Q: The target is the ribonuclease VapC from Cyanobacteriota: MLVADTNVLIELFQPTANAEAVQAVWASDQDWHLPGLWIPEFRHILLKYLRSGAILLDEALAILADANAQFAHRTISVNTCECLAIAHRHGFSSYVAEFVLLARQLGCPLLTFDRKLLQLFPDVALKPGS

The starting binder is a nanobody, numbered sequentially along its chain: QVQLQESGGGLVQAGDSLRLSCTTSGSILKFRTMGWFRQAPGEEREFGASIFLFGRTKYADSVKGRFTISRDNAKNTVYLQMNSLKAEDTAVYYCAASKRYSLVKEEYYDYWGQGTQVTVSS

This is the structural model for those sequences.
């Protein structure tokens, strides 16, 4: 069981150099969970790929449909008061706090490439391939 | 260099079932789309079925309800279960793969098998 950051989840659908490490984790553990924030974040990442010409519209729509089919039912709410409190304490957005708090709530790792999260939350944050 | 190898083709009677297999030389997980295309004598190659990495499928109208595409990631294999075969299903069947989410247009598939003959006699 783990929580995936959106920057990890995207590697299953639009791979970069990081995809091999992410795919290895997926092969060993398919029990991934995400906070509701993943949906608008994932959609915006696809929009960036569309704007750059890296993917076509019908590709992006197929990716989004597949991601929703696979992960929409794995979306879990977190305590919104605690999201605000942790974001205030560390001086970053409450959006980032949703991933950390979900991982703590579930008692499992948070997979992320975000260096700041890896440094600030070593109790839960893990980089794929480490 | 990835290789795709089809197997399971042959001669069958109308109404019979047949199962095709396509095995990759490396991990099937590197592909976002696997598919089956077919080419009847004197015809252009046409889309049959595709499967995405996470199991969503798409079918040509001519085979929908009769053919089922599936995948076994542990065996690096994609299957095409063909039920209720008809004489018009006679074709060379090609396995194809793409690193992209590209479904029906053969121009988006970069990896192709050599094909396996399926012949359905009436």
């Amino acid at each position: 069981m783990l929580v995936a950051d959106t920057n990890v989840l995207i590697e299953l659908f639009q791979p970069t150099a990081n995809a091999e490490a992410v795919q290895a984790v997926w092969a060993s553990d398919q029990d991934w969970h995400l906070p509701g924030l993943w949906i608008p974040e994932f959609r915006h990442i696809l929009l960036k790929y569309l704007r750059s010409g890296a993917i076509l519209l019908d590709e992006a729509l197929a990716i989004l449909a597949d991601a929703n089919a696979q992960f929409a039912h794995r979306t879990i709410s977190v305590n919104t008061c605690e999201c605000l409190a942790i974001a205030h304490r560390h001086g970053f957005s409450s959006y980032v706090a949703e991933f950390v708090l979900l991982a703590r709530q579930l008692g499992c790792p948070l997979l992320t490439f975000d260096r700041k999260l890896l440094q600030l939350f070593p109790d839960v944050a893990l980089k794929p391939g480490s | 260099q990835v290789q795709l190898q089809e197997s399971g083709g042959g001669l069958v009677q109308a109404g019979d079932s047949l199962r095709l297999s396509c095995t990759t030389s490396g991990s099937i997980l590197k592909f976002r789309t696997m598919g089956w295309f077919r080419q009847a004598p004197g015809e252009e190659r046409e889309f049959g079925a595709s499967i995405f990495l996470f199991g969503r499928t798409k079918y040509a109208d001519s085979v929908k309800g009769r053919f089922t595409i599936s995948r076994d990631n542990a065996k690096n294999t994609v299957y095409l279960q063909m039920n209720s075969l008809k004489a018009e299903d006679t074709a060379v069947y090609y396995c194809a793969a793409s690193k992209r989410y590209s479904l029906v247009k053969e121009e988006y598939y970069d990896y192709w098998g050599q094909g396996t003959q399926v012949t359905v006699s009436s």

How does it sit?

A: All structures and outcomes here are computed, and none is measured. In CDR1, the binder's R32 hydrogen-bonds to the target's L12 backbone and lies against F13 and P15. In CDR2, F54 rests on the target's L12, F13, W26, D66 and Q70, and R56 on A65 and D66. In CDR3, Y101 contacts the target's F13, A62 and I63 and hydrogen-bonds to D66, R100 forms a salt bridge with E59, and Y108 leans on L56.

Q: Briefly, what does F54->Q do to predicted binding?

A: It impairs it, so the start remains the working design. Glutamine keeps the target's L12 and F13 and makes a backbone hydrogen bond with W26, but loses D66 and Q70, and the pose shifts. A polar amide probably covers this largely hydrophobic patch less well than a ring.

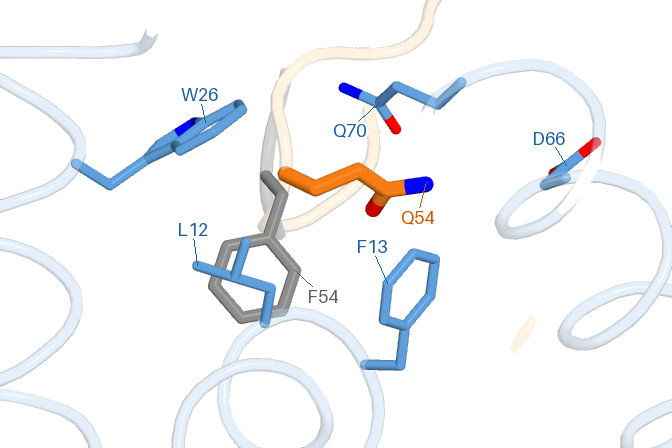
F54->Q near the target's L12, F13 and W26, with the old binder laid onto the new pose, the old side chain gray, the new one orange and target residues blue. Dashes in these pictures mark polar contacts in a single prediction; the discussion ignores those that don't recur across predictions.

Q: Is predicted binding lower or higher after R32->M + Y101->F?

A: Lower, and both are dropped. No reliable pose emerges, so the explanation is tentative. The edits remove the groups suited to hydrogen-bonding with the target's L12 backbone and D66, and either loss could matter.

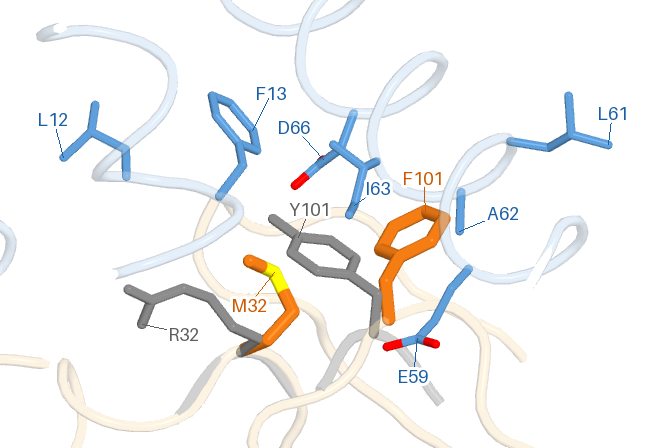
R32->M + Y101->F laid onto the earlier pose, near the target's L12, F13 and D66.

Q: Does modelled binding rise after S102->N?

A: No, it stays about flat, and serine stays. This CDR3 serine has no stable target contact, and asparagine only grazes the target's E59, apparently adding little.

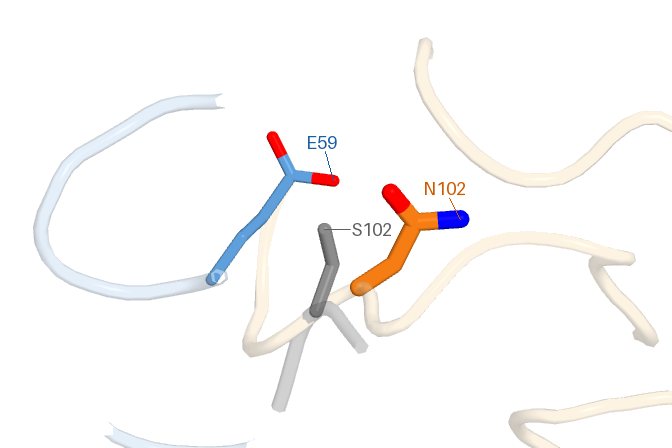
S102->N beside the target's E59.

Q: What is the predicted effect of F54->M?

A: It impairs binding greatly and is discarded. The model cannot place this variant with confidence. Methionine is hydrophobic but flexible, so the target's patch around F13 and W26 may need a flat, rigid partner.

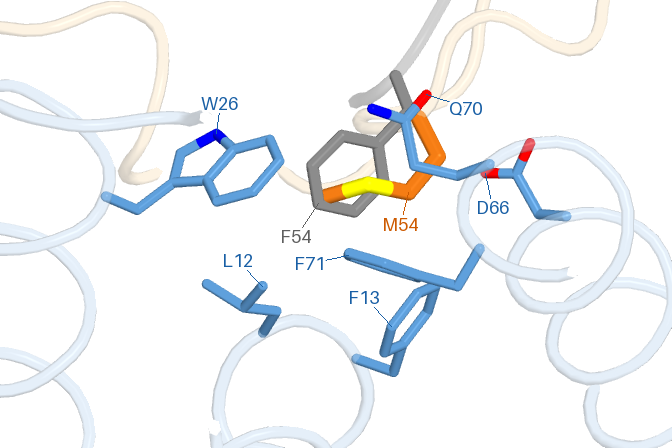
F54->M with the target's L12, F13, W26 and F71.

Q: Is expected binding lower or higher after F52->M + L53->F?

A: Much higher, and both enter the working design. In CDR2, L53 only brushes the target's L12, whereas F53 settles against W26. Position 52 stays marginal, near D66. The new aromatic pairing is a plausible cause, though this step cannot separate the edits.

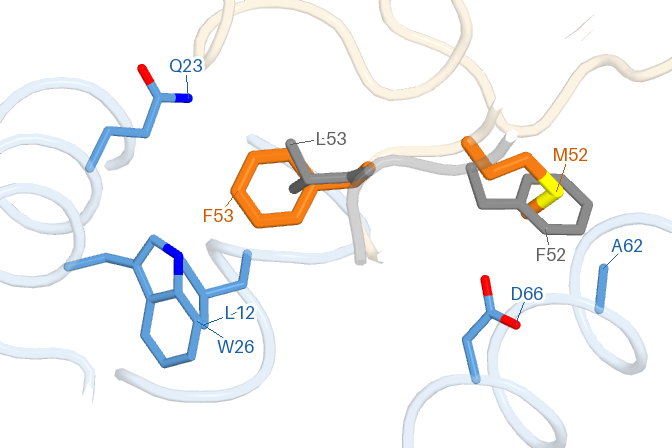
F52->M + L53->F near the target's L12, W26 and D66.

Q: Does computed binding rise after M52->H + Y101->A?

A: No, it falls steeply, and neither is kept. The pose is uncertain. Alanine lacks the ring and hydroxyl that meet the target's F13, A62, I63 and D66, a likely cost, but the histidine may contribute too.

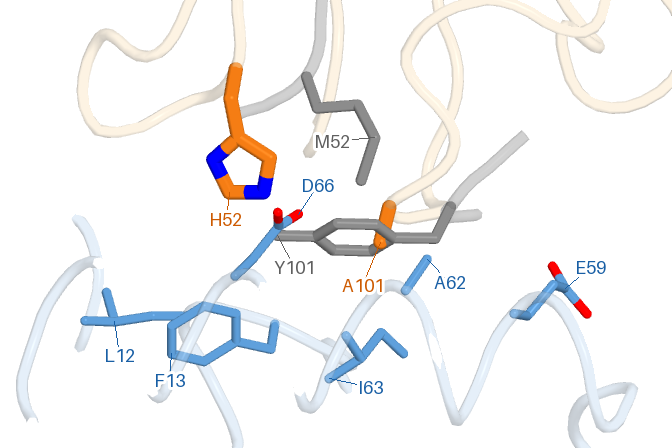
M52->H + Y101->A near the target's F13, A62, I63 and D66.

Q: How does K58->Y + K105->R affect predicted binding?

A: It improves it, and both carry forward. Neither lysine holds a steady contact. Now Y58 in CDR2 skims the target's A62, R105 in CDR3 lies against L56, and the binder's L103 gains contact with D58. Broader coverage may explain the gain, with neither edit isolated.

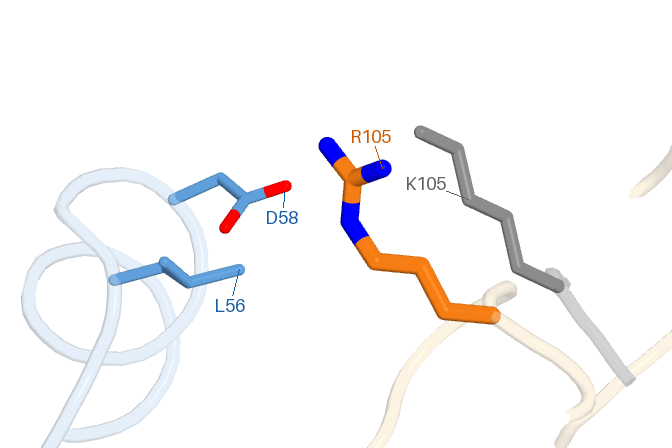
K105->R beside the target's L56 and D58.

Q: Is modelled binding lower or higher after K99->H + R105->M?

A: Neither; it is essentially the same, so the working design stands. In CDR3, histidine grazes the target's P15 just as lysine does. M105 loses L56, while the binder's Y101 picks up E59. The L56 contact seems dispensable here, or its loss is offset.

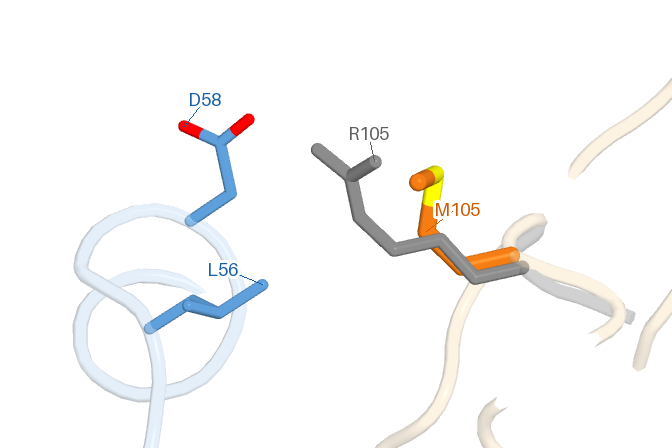
R105->M beside the target's L56 and D58.

Q: Does predicted binding rise after Y108->N?

A: Yes, it rises, and N108 joins the working design. This CDR3 position trades contact with the target's L56 for a hydrogen bond to E59. A small hydrogen-bond donor appears to suit this acidic stretch better than a bulky ring.

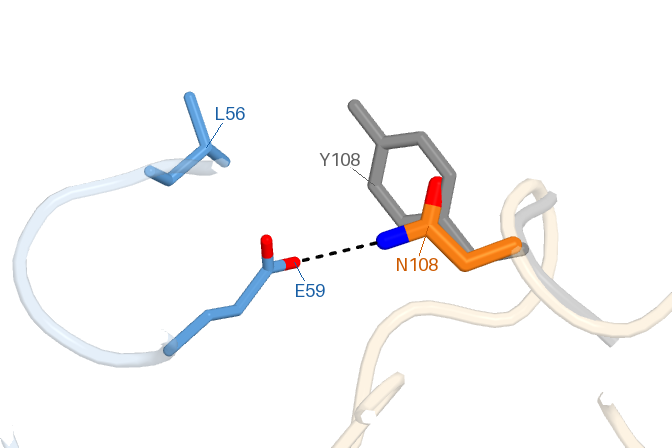
Y108->N near the target's L56 and E59.

Q: Briefly, what is expected of L103->V?

A: It impairs binding severely, so leucine stays. From CDR3, leucine lies across the target's D58, E59 and A62, while the shorter valine hardly reaches D58 and A62. Two salt bridges of the working design also vanish, from binder R56 to target D66 and from binder R105 to target E59. Leucine's reach probably helps seat the binder along this helix.

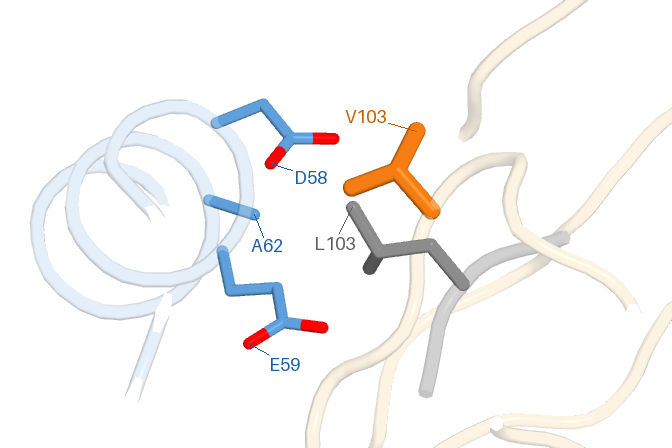
L103->V against the target's D58, E59 and A62.

Q: Is computed binding lower or higher after F54->L + R56->Y?

A: Far lower, and both are set aside. L54 leaves the target's L12 and picks up D66 and F71. Y56 lies along A65, D66 and A69, with a backbone hydrogen bond to D66 but no salt bridge. The binder's F53 also loses W26, and its R32 no longer rests against L12 and P15. The new contacts apparently cannot repay these losses, and either edit may be responsible.

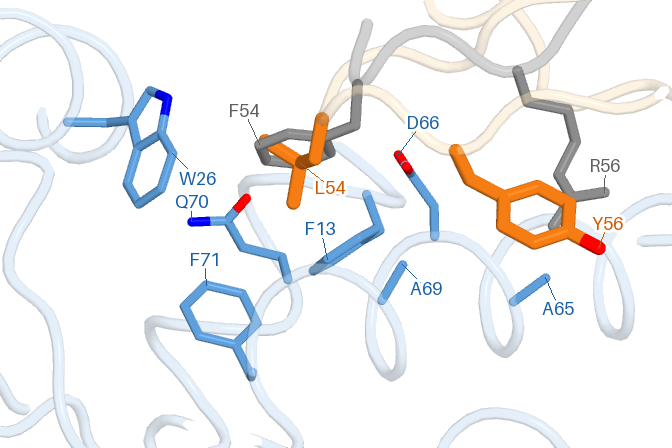
F54->L + R56->Y near the target's F13, W26, D66 and F71.

Q: Does modelled binding rise after L29->I + R32->W?

A: No, it falls sharply, and the pair is dropped. In CDR1, L29 only skims the target's Q23 and A27, whereas R32 holds L12 and P15. Neither replacement keeps a stable contact. Losing arginine's hydrogen bond to the L12 backbone is a likely cost, though the edits come together.

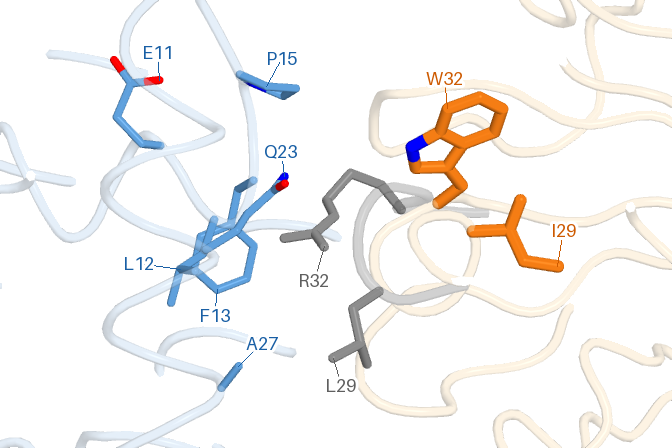
L29->I + R32->W near the target's L12, P15, Q23 and A27.

Q: What does L29->E + F54->I do to predicted binding?

A: It impairs it greatly, and neither carries forward. E29 is as peripheral as leucine. I54 keeps the target's F13 and gains D66 but gives up L12, W26 and Q70, and the binder's L103 slips off D58 and E59. This again suggests a need for the ring, although the added negative charge could also hurt.

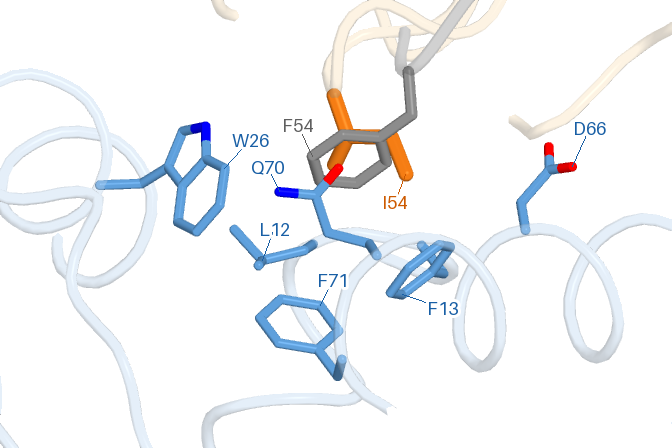
F54->I near the target's L12, F13, W26 and D66.

Q: Is expected binding lower or higher after Y58->R + Y101->D?

A: Much lower, so the working design is unchanged. No trustworthy pose is available. Y58 has only a light contact to lose, whereas aspartate at 101 removes a well-packed ring and would put negative charge near the target's D66. That is a plausible cause, but it is not isolated.

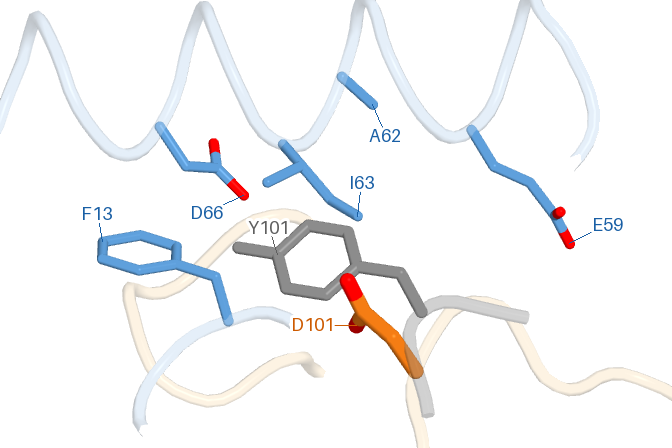
Y101->D near the target's F13, E59, I63 and D66.

Q: Does predicted binding rise after R32->Y?

A: No, it falls a long way, and arginine stays. Tyrosine makes no lasting contact, giving up the target's L12 and P15, and the salt bridge from binder R105 to target D58 goes too. This single edit suggests that arginine's long, hydrogen-bonding side chain matters, consistent with the methionine and tryptophan variants.

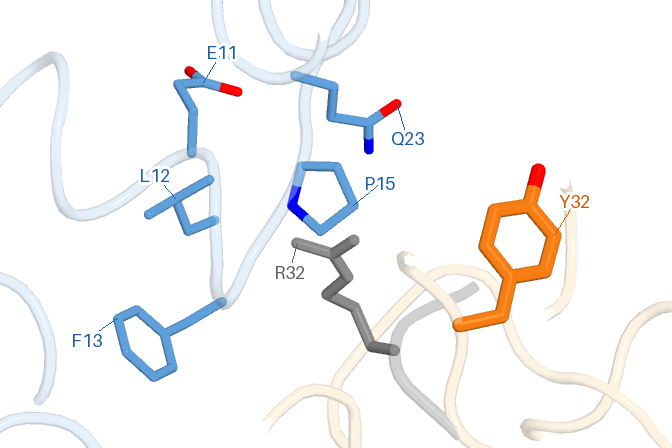
R32->Y near the target's L12, F13 and P15.

Q: Which design comes out best overall?

A: The one carrying F52->M + L53->F + K58->Y + K105->R + Y108->N, predicted to bind far better than the start, with a confidently modelled interface: QVQLQESGGGLVQAGDSLRLSCTTSGSILKFRTMGWFRQAPGEEREFGASIMFFGRTYYADSVKGRFTISRDNAKNTVYLQMNSLKAEDTAVYYCAASKRYSLVREENYDYWGQGTQVTVSS

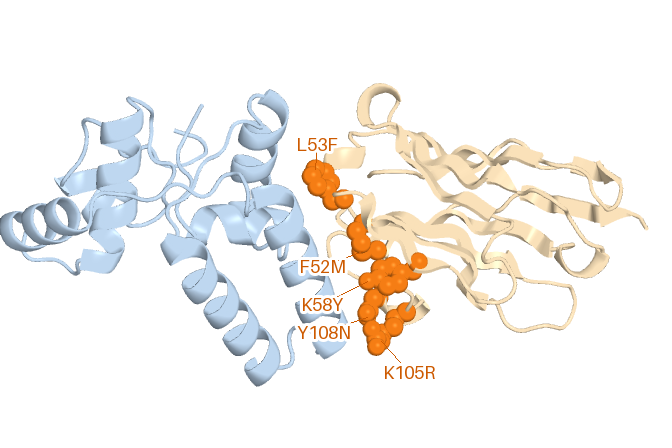
The final complex, with the target pale blue, the binder pale orange and side chains that differ from the start as orange spheres.

Q: What does this target want from a binder?

A: The predictions favor aromatic rings on its hydrophobic patch: binder F53 against target W26, and F54 across L12, F13, W26 and Q70. Binder R32 anchors the neighboring L12 backbone. Y101 spans the target's F13, A62 and I63 and hydrogen-bonds to D66, though it is only ever changed alongside another residue.

Along the acidic helix, they favor leucine's reach at binder position 103 and a small donor, N108, for the target's E59. Arginines supply the salt bridges, R56 to D66, R100 to E59, and R105 to D58 and E59, although their individual worth is not established.

They disfavor nonaromatic side chains at 54, ring or methionine replacements at 32, shortening 103 to valine and, less certainly, giving up the tyrosine at 101.